The target is a DUF3598 domain-containing protein from an unclassified Synechococcus, and the sequence used may be just one domain of it. Its binding site combines largely hydrophobic strand residues with loops that carry both aromatic and charged side chains.

Target sequence: MMDQWTLNRLNFQGCWQGRGAWFGRDAEDRLDLVSPVRVMDPTTYDISFSDPDTGVWDGSGLFFAPGGQARYDISRSTYNAGGGCWQFQGAGGQSSLVPNLDRRRFGHEINLFHGRSRSMLVLIWEPLGTLWRLELVGAVGFRCCRASVPEPERPAFRTAEAMLAPLRGWSGVVETFLPQPGCIGQVSTTQSSVFVPDQFMRHERTAVMQDALVFSVPEYLPEGAFQLEIGGLLGVGLFQQLSIVFDDSRRLKAWERRRFLADSKKVGP

The starting design was a helical minibinder of 78 residues: MTLKELFGILSKDNKEFAFMIFLKIERIIKRELSKSKSPKNKEIYREILKVIDEAFEEGFKNADKYLKKVDKLLKEVD

Predicted starting complex, target first:
């Protein structure tokens, strides 16, 4: 089966271009998830691989890369040294494993893939006194600029309830990945599950974003165990859900990816 | 803590997230611009906001260049 590096290569290879919308706090220190503080159009990543074991990550300053560099060599041997990267077939990203006071951030980048589309969500918490508060949300609906038939524009939704209520009862399986450095960790498939909107919409900050992205997260991180919910209504009759699960010490315990299909109907790309 | 001290902390501690640094500086400068009664300081703050816009337009390829421009302008604020 494909390892984490191979999944990363197959998921992320491409010339990705899209409109990035970034949401933060206004001058009165209120989080505004409706009016973006910045729009970056286009936002462009070019991720290419010269062979199965090496590649180049080339992007704008919207990447969470050390040193502010827009371009990096990447390889199987250097992949995921910190253990925060995660991959499933059709989904991948990076997560903070624990809130880190030295770096003053707790961040997650989630990418949901369908065909040659990449729907990206970025969530950033920062310290505020003894608390960790949500400071920034970014959303980008990437399309691959080399695709002959790009994925169409997705419907807009006014609320998470409007998007998610009709999905009640859709069935899918749970895939799980545990944090582990390098590329040797394995995805396990455990059991079928049924989508229940209330189990997704568990937090105060529940919102829809462009490209049919949706999330439910706490504005302030709890002191104990919690989980983050991210999803996307991708293609016809396909909903992907990523849960990021944390233990009592706020340490990332697992990524759980669910792919839900409309009732009894198989929907392809 | 003064604006100049906060800028120093942000610019040194957040090279990995130049995008976020500039968003934070922008928010602070907009607040200071709205509070200021000094026409001189207001013009400086507007100039800083233009520099920040340029940084966003270039995708932070030369983030240090723009931070130095902001630092220089902040030194002129009374």
């Amino acid at each position: 089966m494909m390892d984490q590096w191979t999944l990363n290569r197959l998921n992320f290879q491409g010339c990705w271009q899209g409109r990035g919308a970034w949401f933060g706090r206004d001058a009165e220190d209120r989080l505004d998830l409706v009016s973006p503080v910045r729009v970056m159009d286009p936002t462009t990543y070019d991720i290419s691989f010269s062979d199965p074991d090496t590649g180049v990550w080339d992007g704008s300053g919207l990447f969470f890369a050390p040193g502010g560099q827009a371009r990096y060599d990447i390889s199987r041997s250097t992949y995921n040294a910190g253990g925060g990267c995660w991959q499933f077939q059709g989904a991948g990203g990076q997560s903070s494993l624990v809130p880190n006071l030295d770096r003053r951030r707790f961040g997650h980048e989630i990418n949901l893939f369908h065909g040659r589309s990449r729907s990206m969500l970025v969530l950033i918490w920062e310290p505020l006194g003894t608390l960790w508060r949500l400071e920034l949300v970014g959303a980008v609906g990437f399309r691959c600029c080399r695709a002959s038939v790009p994925e169409p524009e997705r419907p807009a939704f006014r609320t998470a309830e409007a998007m998610l209520a009709p999905l009640r009862g859709w069935s899918g399986v749970v895939e799980t990945f545990l944090p582990q450095p390098g590329c040797i960790g394995q995805v396990s498939t455990t059991q079928s599950s049924v989508f229940v909107p209330d189990q997704f919409m568990r937090h105060e900050r529940t919102a829809v974003m462009q490209d049919a992205l949706v999330f439910s997260v706490p504005e302030y991180l709890p002191e104990g165990a919690f989980q983050l919910e991210i999803g996307g209504l991708l293609g016809v009759g396909l909903f992907q859900q990523l849960s990021i699960v944390f233990d009592d010490s706020r340490r990332l315990k697992a990524w759980e990816r669910r792919r839900f299909l409309a009732d009894s109907k198989k929907v392809g790309p | 803590m003064t604006l100049k001290e906060l800028f120093g902390i942000l610019s040194k501690d957040n090279k990995e997230f130049a995008f976020m640094i500039f968003l934070k500086i922008e928010r602070i400068i907009k607040r200071e611009l709205s509070k200021s009664k000094s026409p001189k300081n207001k013009e400086i703050y507007r100039e800083i906001l233009k520099v920040i816009d340029e940084a966003f337009e270039e995708g932070f390829k030369n983030a240090d260049k723009y931070l130095k421009k902001v630092d220089k302008l902040l030194k002129e604020v009374d």

All structures and outcomes here are computed predictions, not measurements, and real binding may differ. Each candidate made one replacement in the running best, initially the starting design.

The first candidate, p.Gly59Leu, changed a binder loop glycine that had no consistent contact with the target. Predicted affinity was essentially unchanged. Leucine rested against target Gly61, Leu62 and Phe63, but that extra contact apparently added little, and glycine stayed.

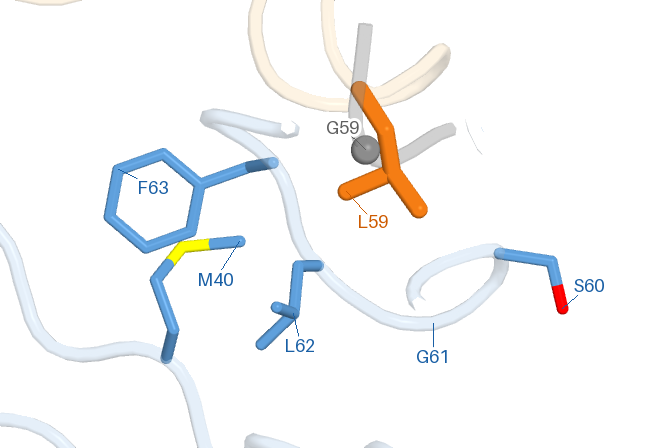
Binder p.Gly59Leu, with the old residue in gray, the new in orange and target residues, including Leu62 and Phe63, in blue. Dashes in these pictures mark polar contacts in a single prediction; the text goes by what most predictions agree on, which may be fewer bonds.

In p.Glu16Ala, the binder gave up a loop glutamate that lay against target Pro66. The replacement was computed to be neutral and was not kept. Alanine only grazed target Pro66 and Arg105, suggesting that the original packing mattered little.

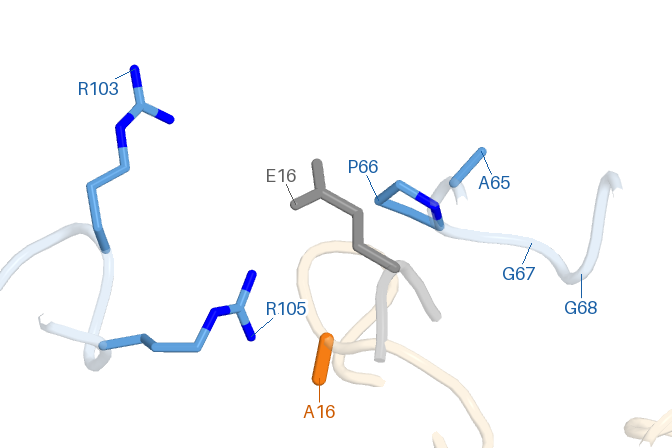
Binder p.Glu16Ala beside target Pro66, Arg103 and Arg105.

Next, p.Gly59Pro returned to the loop glycine that lacked a steady partner. Expected affinity stayed about level, leaving the running best as it was. Proline brushed target Ser60, Leu62 and Phe63, and binder Phe60 settled against target Phe64, with no evident net benefit.

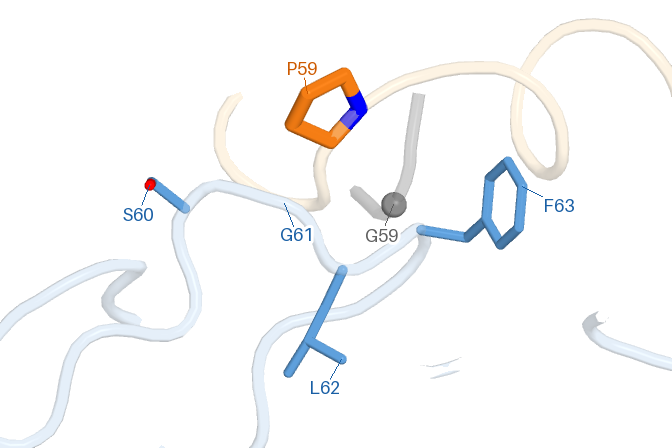
Binder p.Gly59Pro with target Ser60, Leu62 and Phe63.

On the binder's second helix, p.Arg27Trp replaced an arginine that contacted target Arg25 and Asp26 and formed a salt bridge with Asp29, while sitting near the like charge of target Arg133. This was computed to be unfavorable. Tryptophan lay against target Arg25 and hydrogen-bonded to its backbone, but the salt bridge was gone and binder Phe19 lost contact with target Leu136. The bulky ring may have fitted too poorly to repay those losses.

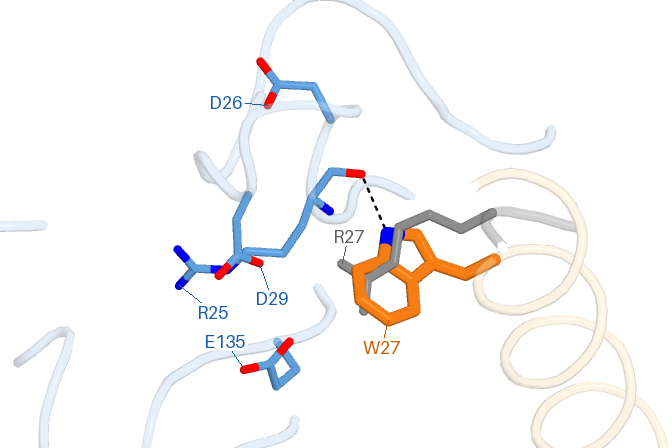
Binder p.Arg27Trp near target Arg25, Asp26 and Asp29.

The candidate p.Arg27Leu removed the same arginine, with its attraction to target Asp29 and its proximity to target Arg133. It was expected to enhance affinity and became the running best. Leucine nestled against target Gly24 and Val37, and the binder shifted. Its Met20 and Leu23 gained contact with target Trp22 and its Asp13 paired with target Arg103, while its Phe17 left target Arg105 and its Phe19 left target Leu136. A compact hydrophobic side chain probably relieved charge repulsion and let the helix sit better on the strands.

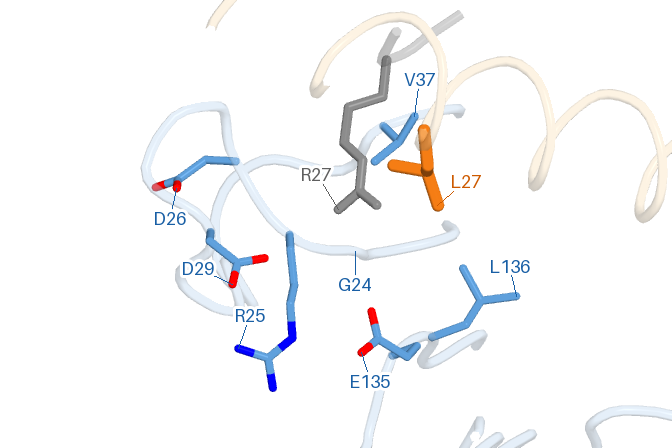
Binder p.Arg27Leu with target Gly24, Asp29 and Val37.

One helical turn along, p.Arg31Trp replaced an arginine that now formed salt bridges with target Asp29 and Glu135, close to target Arg133. The change was computed to be strongly unfavorable. Tryptophan contacted target Ala27 and hydrogen-bonded to its backbone. The binder moved and its charge pairs rearranged, with Asp13 losing target Arg103 and binder Glu16 switching from target Arg105 to Arg103. Binder Arg31 had probably helped anchor the helix to the two acidic residues.

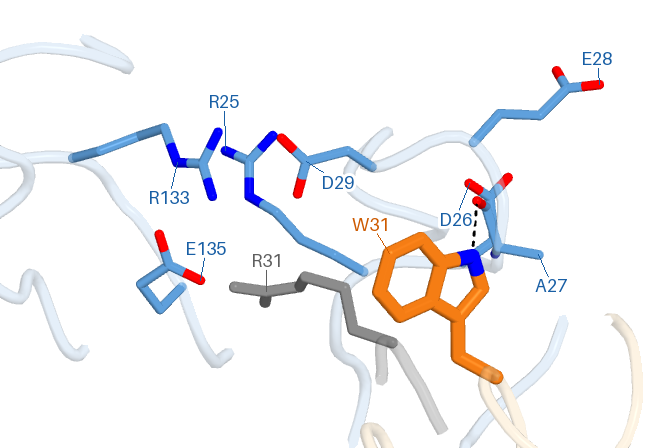
Binder p.Arg31Trp among target Ala27, Asp29, Arg133 and Glu135.

Farther along that helix, p.Ser34Glu changed a serine that just brushed target Ala27. It was expected to reduce affinity. Glutamate made fuller contact with that alanine, but binder Met20 lost target Ile124, perhaps trading central packing for a less useful contact at the edge.

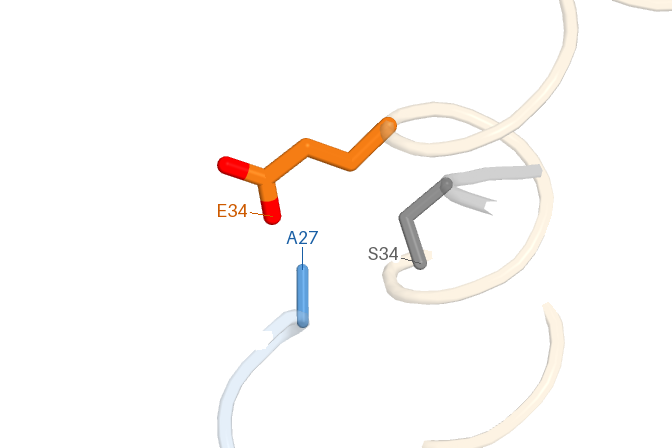
Binder p.Ser34Glu next to target Ala27.

Also on the second helix, p.Lys24Tyr replaced a lysine salt-bridged to target Glu126. This was expected to reduce affinity sharply. The binder could no longer be placed reliably on the target, so its contacts offered no explanation, though lost charge and added bulk are both plausible causes.

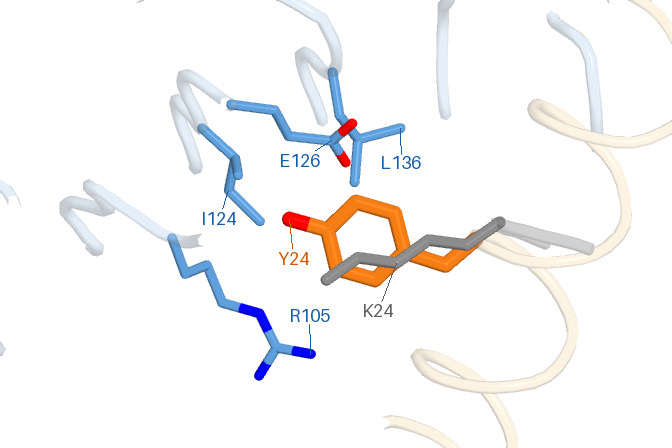
Binder p.Lys24Tyr with target Arg105, Ile124 and Glu126.

The replacement p.Phe60Val changed a binder loop residue in light contact with target Phe63. It was computed to be unfavorable, even though valine reached target Leu62, Phe63, Gly68 and Ala70. Elsewhere, binder Glu26 and Lys30 gained contact with target Val37, while binder Met20 lost target Ile124. Drawing this loop closer may have disturbed the central fit.

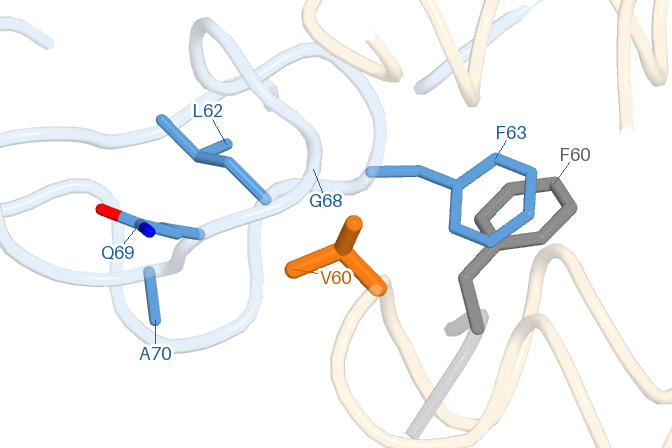
Binder p.Phe60Val near target Leu62, Phe63 and Ala70.

In the loop before the second helix, p.Phe17Trp enlarged a ring that rested against target Trp57 and Phe64. The computed effect was highly unfavorable. Tryptophan only skimmed target Phe64, Ala65, Pro66 and Arg105, while binder Asp13 lost target Arg103 and binder Met20 lost target Ile124. The larger ring probably could not fit where phenylalanine had.

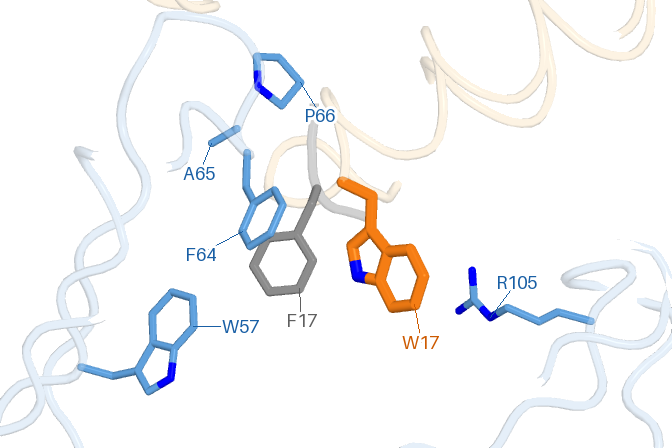
Binder p.Phe17Trp beside target Trp57, Phe64 and Pro66.

With p.Phe60Tyr, the loop ring that grazed target Phe63 acquired a hydroxyl group. Predicted affinity hardly moved, and phenylalanine stayed. Tyrosine lay against target Gly61 and Phe63. Set beside the valine result, this suggested that the position suits an aromatic ring.

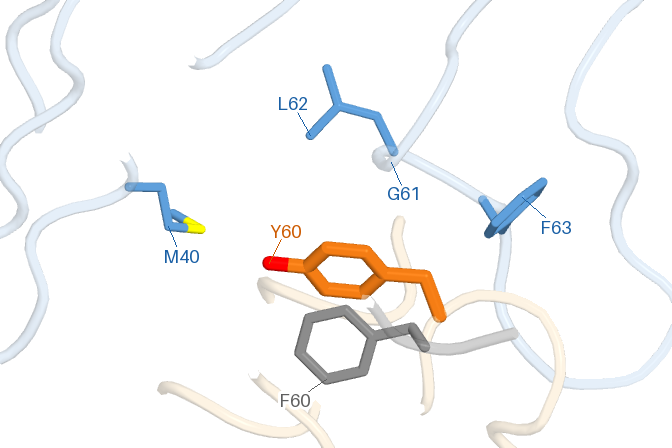
Binder p.Phe60Tyr with target Gly61 and Phe63.

The candidate p.Arg31Met put a flexible, uncharged side chain in place of the arginine paired with target Asp29 and Glu135. It was expected to reduce affinity. Methionine made only glancing contact with target Asp26, Ala27 and Asp29, and binder Met20 lost target Ile124. Both uncharged replacements at this position thus pointed to the value of its positive charge.

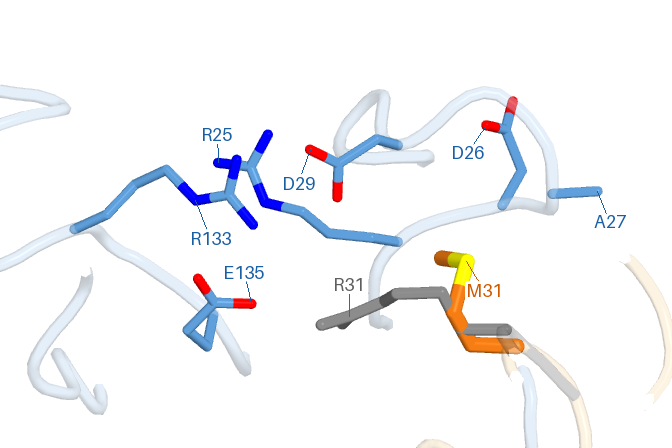
Binder p.Arg31Met near target Ala27, Asp29 and Glu135.

In p.Phe17Thr, a small polar residue replaced the ring lying against target Trp57 and Phe64. The change was computed to be about neutral and was not carried forward. Threonine contacted target Phe64, Ala65 and Pro66, possibly offsetting packing lost here and at binder Met20 and Leu23. The position seemed to tolerate shrinking better than growing.

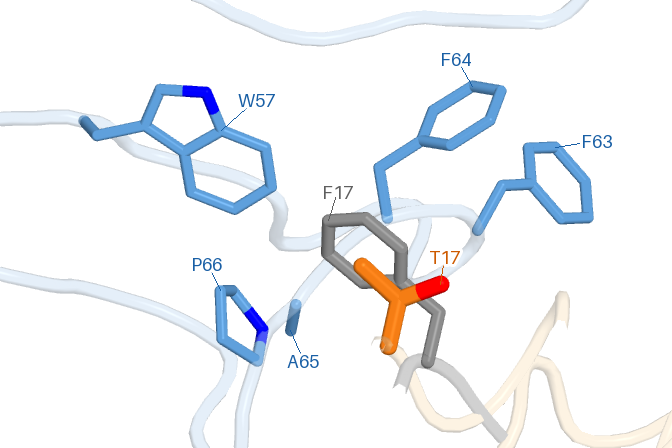
Binder p.Phe17Thr with target Trp57, Phe64, Ala65 and Pro66.

On the binder's third helix, p.Phe56Ile replaced a ring that leaned on target Arg38 and Met40. A large reduction in affinity was expected, and no dependable bound arrangement emerged. That left the cause uncertain, although a branched side chain may be unable to cover those two long residues as a flat ring does.

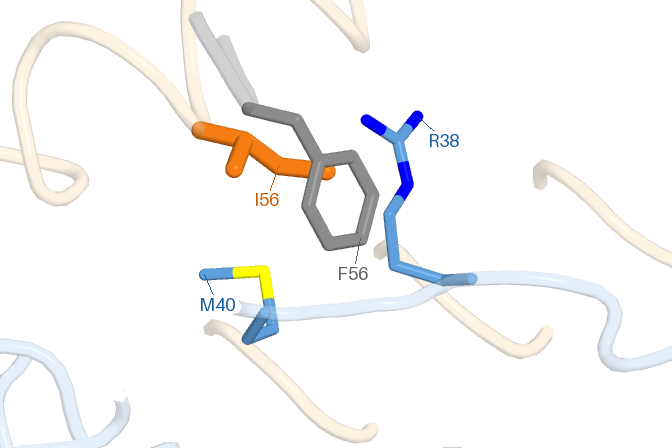
Binder p.Phe56Ile beside target Arg38 and Met40.

On the same helix, p.Asp53Glu lengthened an acidic side chain paired with target Arg38. Expected affinity was much the same, so aspartate remained. Glutamate kept the salt bridge, suggesting that either length could deliver the charge.

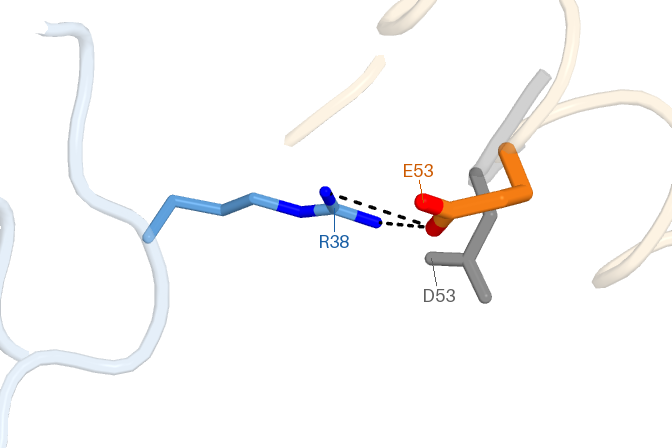
Binder p.Asp53Glu next to target Arg38.

Back on the second helix, p.Met20Ala shortened a methionine in contact with target Trp22, Ile124 and Leu136. This was computed to be very unfavorable. Alanine held no lasting contact, the binder shifted, and its Glu16 lost a salt bridge with target Arg105. Methionine's long, pliable side chain probably filled a hydrophobic patch that alanine could not reach.

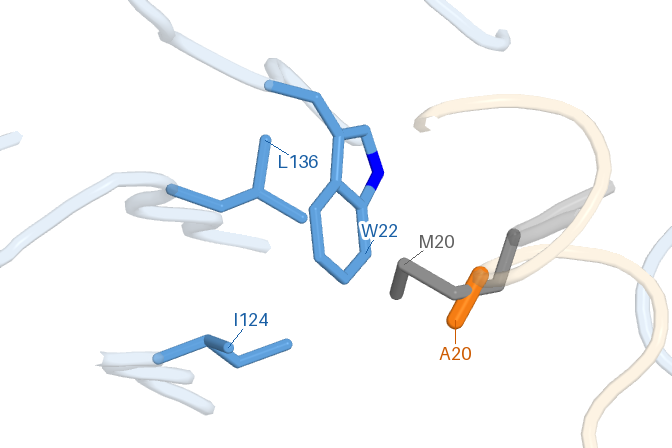
Binder p.Met20Ala with target Trp22, Ile124 and Leu136.

The candidate p.Gly59Arg changed the loop glycine, which in the running best lightly touched target Leu62 and Phe63. It was expected to enhance affinity and was kept. Arginine hydrogen-bonded to the backbone of target Asp41 and Pro42, and binder Ala18 gained a backbone-to-backbone hydrogen bond with target Phe64. Arginine's reach and hydrogen-bond donors likely offered what leucine and proline could not, although those were tried before p.Arg27Leu shifted the binder.

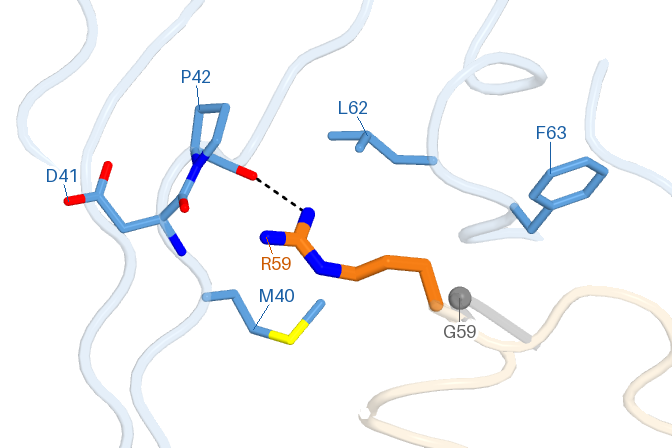
Binder p.Gly59Arg near target Asp41, Pro42, Leu62 and Phe63.

The best design overall combined p.Arg27Leu and p.Gly59Arg. It was computed to be far more favorable than the start, with a confidently predicted interface.

Final sequence: MTLKELFGILSKDNKEFAFMIFLKIELIIKRELSKSKSPKNKEIYREILKVIDEAFEERFKNADKYLKKVDKLLKEVD

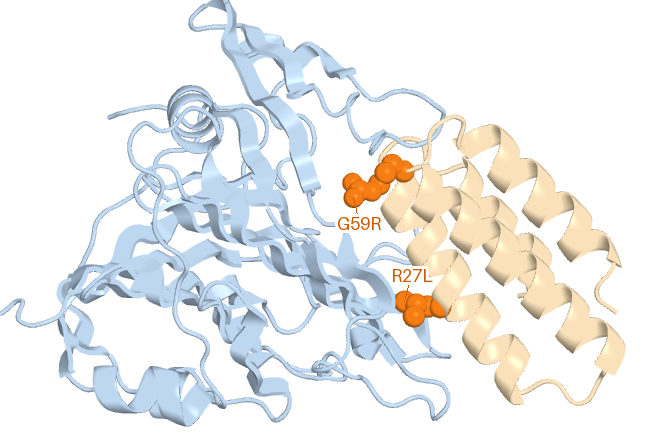
The final complex, with the target in pale blue, the binder in pale orange and the changed side chains, Leu27 and Arg59, as orange spheres.

For this target, the predictions favor a binder helix that lays hydrophobic side chains across the strands. Binder Phe19, Met20, Leu23 and Leu27 together covered target Trp22, Val37, Ile124 and Leu136, with a long side chain preferred at position 20 and a compact aliphatic one at 27. Around target Arg38, the favored arrangement had an aromatic ring at binder position 56 and acidic residues at 26 and 53. For the target's loops, the predictions favor arginine at binder position 59 to reach the backbone, an aromatic ring at 60, and phenylalanine or the smaller threonine at 17, with binder Asp13 and Glu16 pairing with target Arg103 and Arg105.

They also favor keeping binder Lys24 and Arg31, with some caution: neither retained its salt bridges in the final model, where Lys24 lay near the like charge of target Arg105. The binder changes to avoid are tryptophan at 17, 27 or 31, glutamate at 34, shortening Met20, and removing the ring at 56 or 60. Extra contact at the edge of the site did not by itself improve predicted affinity, particularly when the central packing loosened.